Replacements in an antibody Fv against a STAS/SEC14 domain-containing protein

The target was a STAS/SEC14 domain-containing protein from Endozoicomonadaceae, possibly one domain of it: MKTVADVNAIQMRGWPQVELEFVRQASDDEALQWLEDMNGLLARKQPFVMLIHARPNSQFSPEARKALGLWFKEQRANLGQYCLGVARLVDNVEQGQRVVGEKMQAAMPFPMMAVTSVHAANHWLRQQLN

The starting Fv, numbered sequentially along each chain: VH: QVQLLESGAELARPGASVKLSCKASGYTFTNYWMQWVRQRPGQGLEWIGAILIFNGETRYSQKFKGKATLTADTSSSTASMQLSSLASEDSAVYYCARGNFPLLYWGQGTSVTVSS VL: DIQMTQSPSSLSASLGGKVTITCKANQDIRHLLAWYQHKPGKGPRLLIYYAIAKRSGISSRFSGSGSGRDYSFSISNLEPEDAATYYCLQFKSDLLTFGGGTKLEIK

Here is the predicted structure of the unmutated complex.
């Protein structure tokens, strides 16, 4: 019988729409693996968009967040060049305002939008790829 | 599970060429660089080069330009390194390692012996 | 190419002690440095990445620090299993460079 603990904490698939789901809190090794996978996407030097869904209780450990911060600082320019947009799949408008707020959008090197359905996400992300 | 299975030990004469292989399994081969590293007896680790499997793009240490040639075959999930014009100083253990960064997974090493 | 100067090349230390190994780059590498442990007959083992982040399952006795060009790696409360050769690796460039290595003996 499979439980949440039996599935990968970070699931990433698809191209050029990359679909990323944070299913549970990742181990530090799982987070490191994900950063390596992100570097693989950026190494293609081709445009892409992302759909991100973070389930409850999927926050990184302090050590993993530190590594993510260092990774992001180094990859910021590449993300700005190749990541054309990120849609955050959220449950409702209020959650959207918390996860895609004014400060977050200003800090990111790509457009971001909170969406409440996969259909809305696909519509917006397709527009970003044009 | 990620696995990198390297080819068997090689015994070569000076001036010859050898081709080492690294068969990958347990992951999407085309999503990653394959790195090559050697260690001569009593010496440290030396980076040789890397190939981006996605498009075949290569990088080489200046020391190994003209010595090593990196290729990959996506149909068999195998990365290869050809070492040419072998000399005694090329006797070493050679590793493949998967890593867009850092190098997380390593093969077991292939011993190359160049007999004088 | 980015060059890494690692020191010392070898050292011997007592159980329970502490050792520190350094790597110096010829240019700013912005924390893009990893530390590896290598034992005979095995492939290298990643211990620390981004200069300061420990890999999962790595003992709290291991630590990394530094910035810019100057980086350090320490092992406290030494155990017999720590006998190995240790390497830094810079990954700021696609042209990777290892330090020369430090052989640690436990007496």
């Amino acid at each position: 019988m499979k439980t949440v603990a039996d599935v990968n904490a970070i699931q990433m698939r698809g191209w050029p729409q990359v679909e990323l789901e944070f299913v549970r809190q990742a181990s530090d090794d799982e987070a490191l693996q994900w950063l390596e996978d992100m570097n693989g996407l950026l190494a293609r030097k081709q445009p892409f968009v992302m759909l991100i869904h973070a389930r409850p209780n999927s926050q990184f450990s302090p050590e993993a967040r530190k590594a993510l911060g260092l990774w992001f600082k180094e990859q910021r320019a590449n993300l700005g060049q190749y990541c054309l947009g990120v849609a955050r799949l959220v449950d409702n408008v209020e959650q959207g305002q918390r996860v895609v707020g004014e400060k977050m959008q200003a800090a990111m090197p790509f457009p971001m939008m909170a969406v409440t359905s996969v259909h809305a996400a696909n519509h917006w992300l397709r527009q970003q790829l044009n | 599970q990620v696995q990198l299975l390297e080819s068997g030990a090689e015994l070569a004469r000076p001036g010859a060429s050898v081709k080492l292989s690294c068969k990958a399994s347990g992951y999407t081969f085309t999503n990653y660089w394959m790195q090559w590293v050697r260690q001569r007896p009593g010496q440290g680790l030396e980076w040789i080069g890397a190939i981006l499997i996605f498009n075949g793009e290569t990088r080489y240490s200046q020391k190994f330009k003209g010595k090593a040639t990196l290729t990959a075959d996506t149909s068999s999930s195998t990365a290869s390194m050809q070492l040419s014009s072998l000399a005694s100083e090329d006797s070493a253990v050679y590793y493949c390692a998967r890593g867009n960064f850092p190098l997380l997974y390593w093969g077991q090493g292939t011993s190359v012996t160049v007999s004088s | 190419d980015i060059q890494m100067t690692q020191s010392p090349s070898s050292l011997s230390a007592s159980l329970g002690g502490k050792v520190t190994i350094t790597c110096k780059a010829n240019q700013d590498i912005r924390h893009l440095l990893a530390w590896y442990q290598h034992k005979p007959g095995k492939g290298p083992r990643l211990l620390i990445y981004y200069a300061i982040a420990k890999r999962s399952g790595i003992s709290s006795r291991f630590s990394g620090s530094g910035s810019g060009r100057d980086y350090s790696f320490s092992i406290s409360n030494l155990e017999p299993e720590d006998a190995a050769t240790y390497y830094c690796l810079q990954f700021k460039s696609d042209l990777l460079t290892f330090g020369g290595g430090t052989k640690l003996e436990i007496k």

Every structure and binding outcome here was computed, not measured.

The first variant was light Y50→V + light S56→Y. Light Y50 had rested against target L70 and W71, while light S56 had touched target D29 and made a backbone hydrogen bond to it. With this pair, the binder was predicted to hold the target far less avidly, and the starting design remained the current lead. The variant could not be placed reliably on the target. Removing an aromatic ring from a hydrophobic patch was a plausible cause, but the two replacements were not separated.

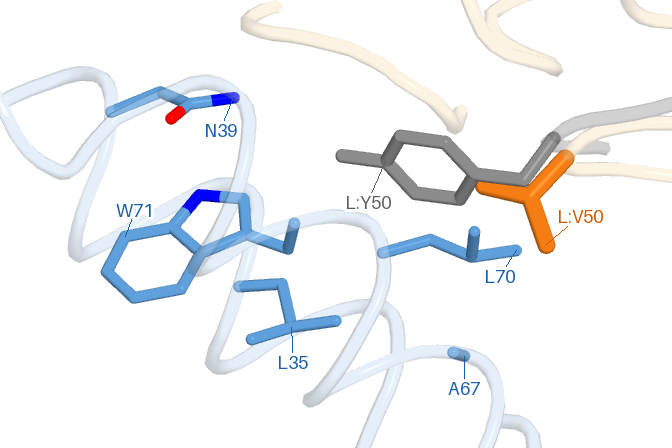
Light Y50→V is shown with target L35, A67, L70 and W71, the old side chain in gray, the new one in orange and the target residues in blue. These views use one predicted model apiece and draw its polar contacts as dashes; the text goes by what most predictions agree on, which may be fewer bonds.

Next came heavy L104→K + light A53→V. Heavy L104 had lain against target L32 and E36, and light A53 had grazed target E63 and A67. With these replacements introduced, the predicted affinity rose, and the variant became the current lead. Neither new side chain kept a consistent contact with the target, so the contacts did not explain the gain. A lysine may have suited this acidic part of the target, though neither replacement could be credited alone.

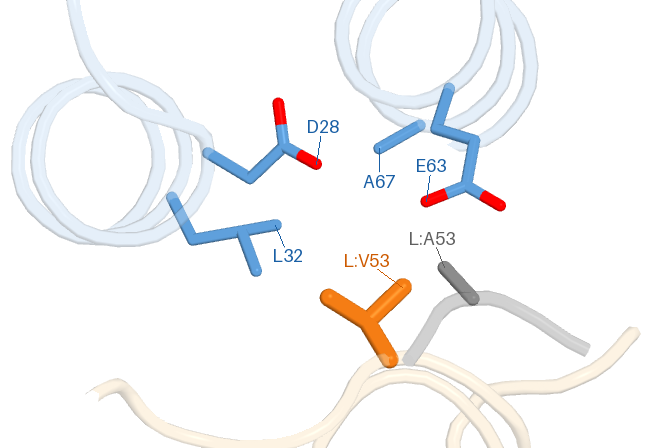
Light A53→V is shown with target D28, L32, E63 and A67.

Heavy L52→M + light R30→E replaced a leucine that touched target A43 and an arginine that formed a salt bridge with target E74. In this case, affinity was expected to decrease, and the pair was dropped. The methionine still met target A43, but the glutamate found no lasting partner, and heavy F54 lost its contact with target Q46. A negative charge near target E74 may have been unfavorable, although the methionine could also have contributed.

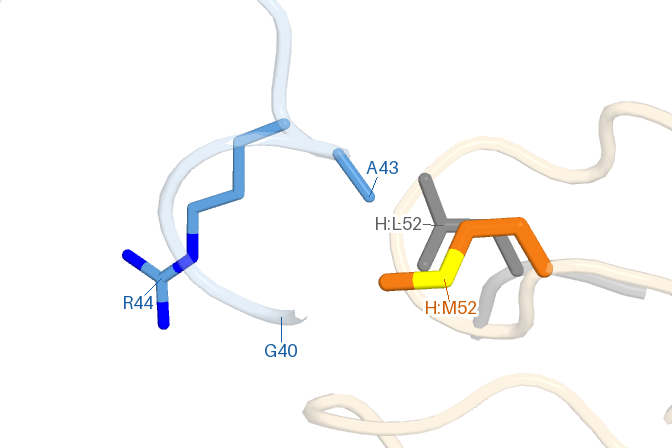
Heavy L52→M is shown with target G40, A43 and R44.

Light R55→Y changed an arginine that, in the current lead, only brushed target D29. Introducing it left the predicted affinity about the same, and the arginine was kept. The tyrosine settled against target D29 and L32. Its extra contact may have roughly offset the loss of a positive charge beside an acidic surface.

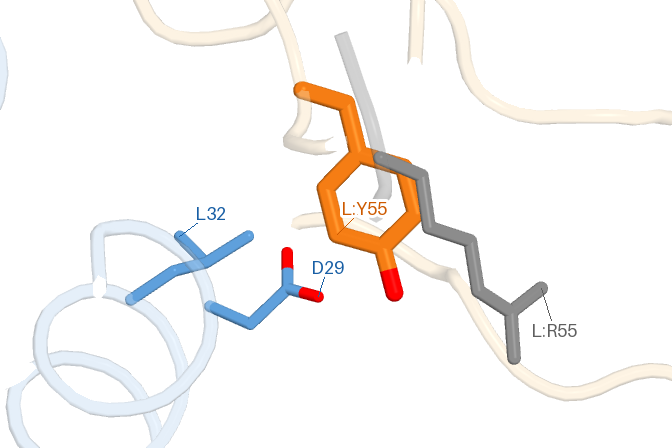
Light R55→Y is shown with target D29 and L32.

Heavy N100→F altered a CDR-H3 residue that sat against target E36, N39 and G40. The asparagine had hydrogen-bonded to the backbone of target E36, and its own backbone had bonded to target E36 and N39. Under this replacement, the computed affinity moved sharply downward, and the current lead stood. No dependable bound arrangement emerged. A phenyl ring cannot make the amide's hydrogen bonds, and it was probably too bulky for so close an approach to the helix.

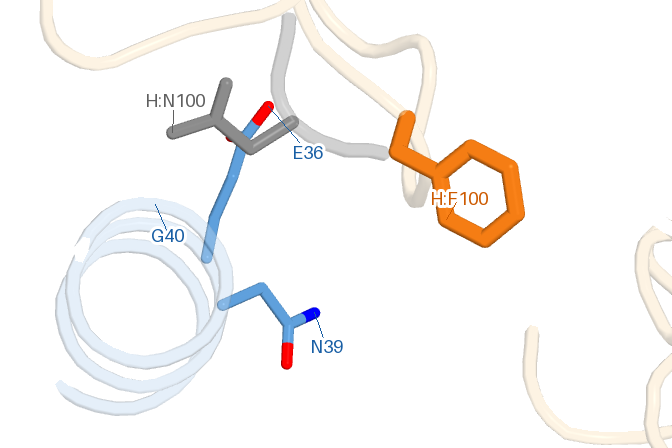
Heavy N100→F is shown with target E36, N39 and G40.

Heavy R98→Y, also in CDR-H3, replaced an arginine that formed a salt bridge with target E36. The modelled result was greatly impaired binding, and the variant was set aside. The tyrosine made no stable contact. Heavy Y27 gained a hydrogen bond to target D37, and heavy F29 and N31 met target L41 and G40, respectively, while heavy L52 and F54 lost their contacts with target A43 and Q46. This suggested that the replacement had shifted the heavy chain on the target as well as removing a charge pair.

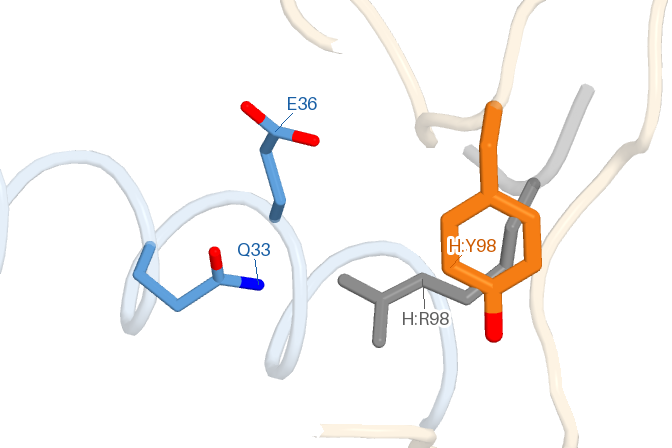
Heavy R98→Y is shown with target Q33 and E36.

Heavy N100→M + light S56→R exchanged both the asparagine bonded to target E36 and N39 and the serine lying against target D29. With these two, the binder was expected to bind far less avidly, and neither was carried forward. Its position on the target was too uncertain to read contacts from. Like phenylalanine, methionine is larger than asparagine and lacks its amide, which pointed to heavy position 100 without excluding an effect of the arginine.

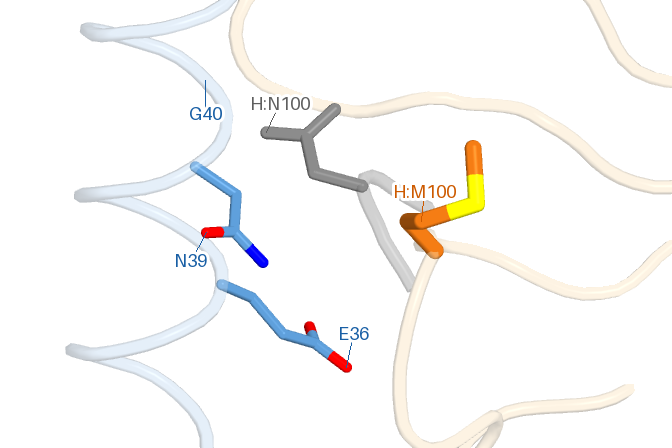
Heavy N100→M is shown with target E36, N39 and G40.

Heavy G99→R put a long, charged side chain on a CDR-H3 glycine that had only skimmed target E36. With the arginine introduced, the predicted affinity fell steeply, so the glycine stayed. No trustworthy complex was obtained. Despite the acidic residue nearby, the loop may have lacked room for an arginine or needed a backbone shape that glycine adopts more easily.

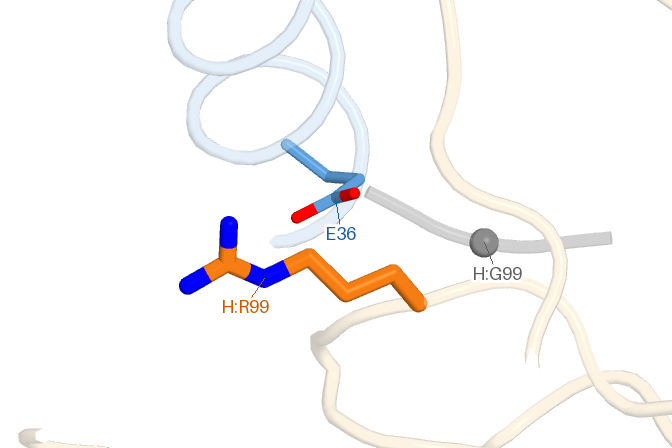
Heavy G99→R is shown with target E36.

Light I52→F changed a CDR-L2 isoleucine that had no persistent target contact in the current lead. For this replacement, affinity was predicted to increase greatly, and the variant became the current lead. The phenylalanine lay against target E63, K66 and L70. Elsewhere, light Y50 reached target A67, and hydrogen bonds appeared from heavy K104 to target Q33 and from light Y49 to target D29. The larger ring probably spanned a gap to the helix, covering the leucine and the nonpolar stems of the two charged residues, and may have helped seat its neighbors.

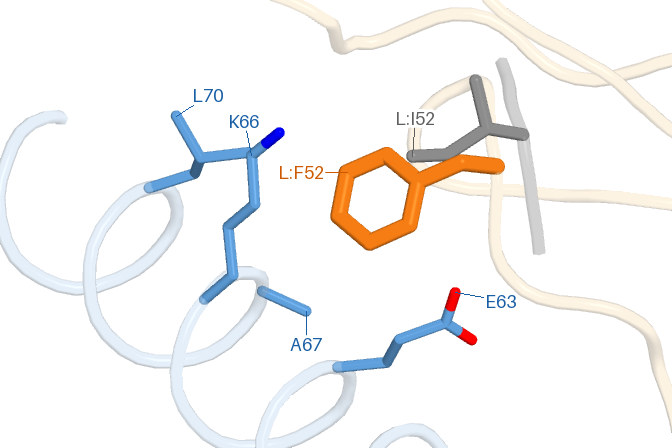
Light I52→F is shown with target E63, K66, A67 and L70.

The next variant was heavy L52→F + light Y49→S + light S56→K. Heavy L52 had touched target A43. Light Y49, a framework residue, had leaned on target L32, and both it and light S56 had hydrogen-bonded to target D29. Introducing the three increased the predicted affinity, and all passed into the current lead.

Heavy F52 now covered target G40, A43 and R44, light S49 scarcely reached target L32, and light K56 lay against target D29 with a backbone hydrogen bond. Light Y50 and V53 gained contacts with target L35 and D28, respectively, and light R55 formed a salt bridge with target D29. In exchange, target E36 lost its contact with heavy Y32, its salt bridge with heavy R98 and its bond to the backbone of heavy N100. The ring's broader coverage may have helped, but no replacement was tested alone.

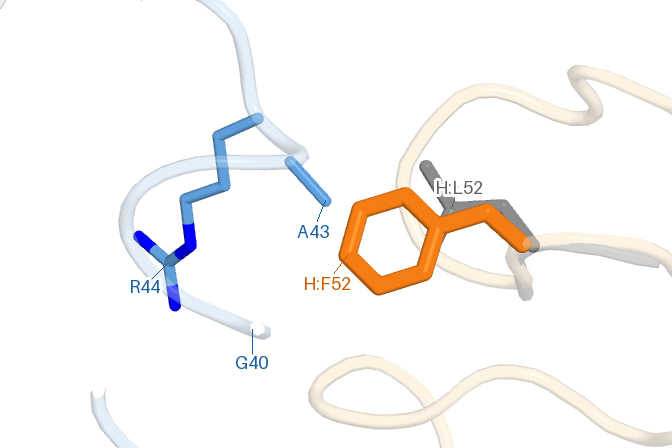
Heavy L52→F is shown with target G40, A43 and R44.

Light R30→Y replaced a CDR-L1 arginine that paired with target E74 but also sat near the like charge of target K73. Under this replacement, the computed affinity hardly moved, and the current lead was retained. The tyrosine made only glancing contact with target L70. Losing an attraction and a repulsion together may have left little net change.

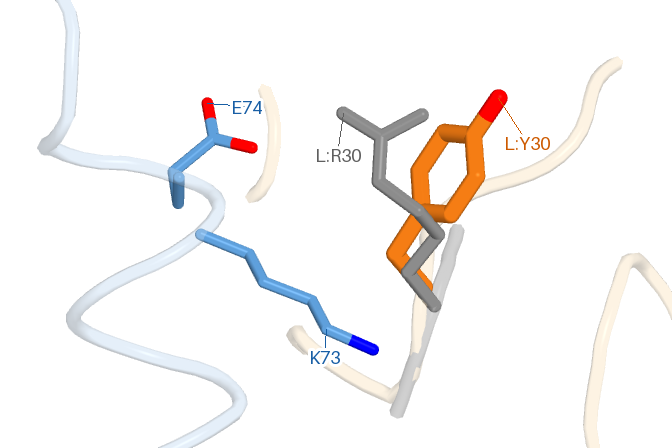
Light R30→Y is shown with target K73 and E74.

Light L32→M changed a leucine in the same loop that rested on target E74. The prediction was for essentially unaltered binding, and the leucine stayed. The methionine touched target L70 as well as E74. The added contact may have been too small to matter, or been offset by the cost of ordering a more flexible side chain.

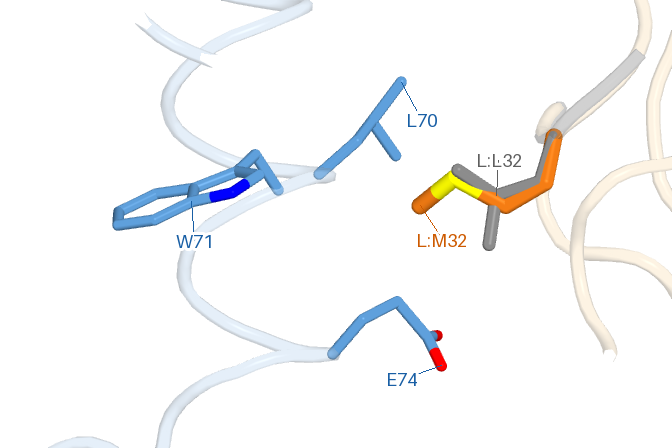
Light L32→M is shown with target L70, W71 and E74.

Another variant combined heavy Y32→G + light R30→P + light Y50→R. Heavy Y32 had hydrogen-bonded to target D37, light R30 had paired with target E74, and light Y50 had nestled among target L32, L35, A67, L70 and W71. With all three, the binder was predicted to bind much less avidly, and the variant was discarded. It had no reliable placement on the target. A charge in that hydrophobic patch was a likely cause, consistent with the earlier variant lacking light Y50, but the glycine and proline could also have disturbed their loops.

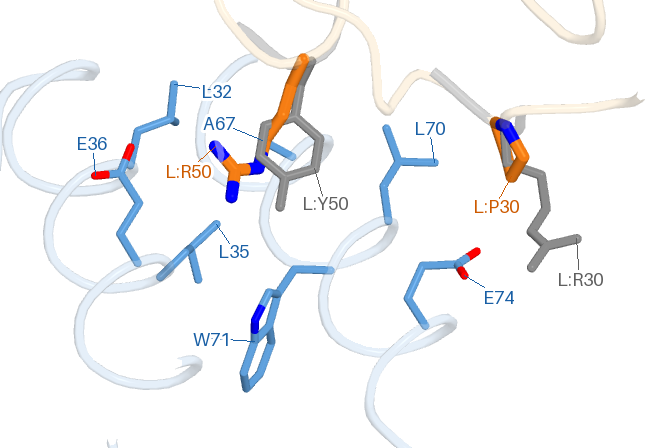
Light Y50→R + light R30→P are shown laid onto the earlier design's pose, with target L32, L35, A67, L70, W71 and E74.

Light R30→S + light K56→S removed the arginine beside target K73 and E74 and restored serine where the lysine met target D29. With this pair introduced, the predicted affinity held about steady, and the current lead was kept. Light S30 just brushed target L70 and E74, while light S56 preserved the contact and backbone hydrogen bond with target D29. The salt bridge again appeared dispensable, and a bond made through the backbone presumably had little need of the lysine.

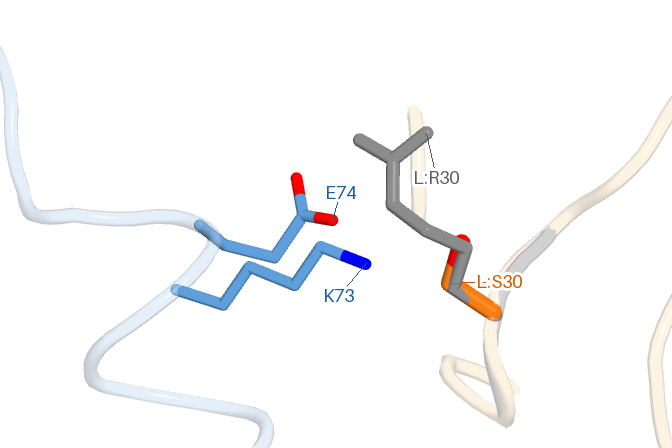
Light R30→S is shown with target K73 and E74.

The best design overall carried heavy L52→F + heavy L104→K + light Y49→S + light I52→F + light A53→V + light S56→K. It was predicted to bind far better than the start, and its interface was modelled with confidence.

Its sequence was: VH: QVQLLESGAELARPGASVKLSCKASGYTFTNYWMQWVRQRPGQGLEWIGAIFIFNGETRYSQKFKGKATLTADTSSSTASMQLSSLASEDSAVYYCARGNFPLKYWGQGTSVTVSS VL: DIQMTQSPSSLSASLGGKVTITCKANQDIRHLLAWYQHKPGKGPRLLISYAFVKRKGISSRFSGSGSGRDYSFSISNLEPEDAATYYCLQFKSDLLTFGGGTKLEIK

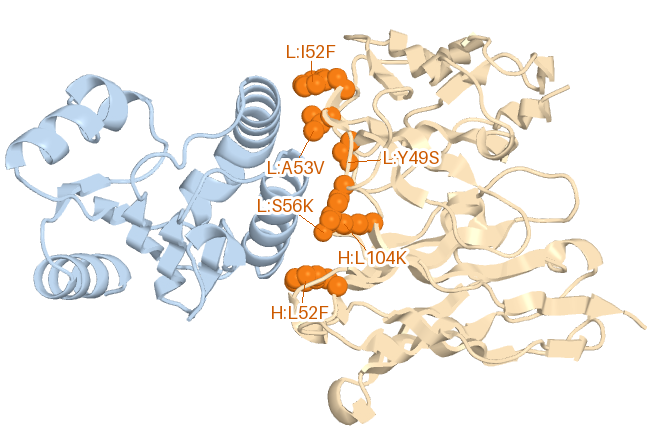
The whole final complex is shown with the target in pale blue, the binder in pale orange and the side chains that differ from the start as orange spheres.

Overall, the predictions favored aromatic side chains against the target's helices. The clearest case was phenylalanine at light 52, against target E63, K66 and L70. Tyrosine at light 50, in the hydrophobic patch around target L70 and W71, and phenylalanine at heavy 52, over target G40, A43 and R44, were supported only by combined replacements. In CDR-H3, the predictions favored keeping heavy R98, G99 and N100 by target E36, with the small polar asparagine bonded to the helix backbone. Positive residues seemed to suit the acidic surface around target D29, where heavy K104 and light R55 formed salt bridges in the best design, although tyrosine had served about equally at light 55.

Light 30 tolerated tyrosine or serine, light 32 methionine, and light 56 serine or lysine, with no predicted gain. The changes to avoid were tyrosine at heavy 98, arginine at heavy 99 and larger nonpolar side chains at heavy 100, along with, less certainly, a small or charged residue at light 50 and an acidic one facing target E74.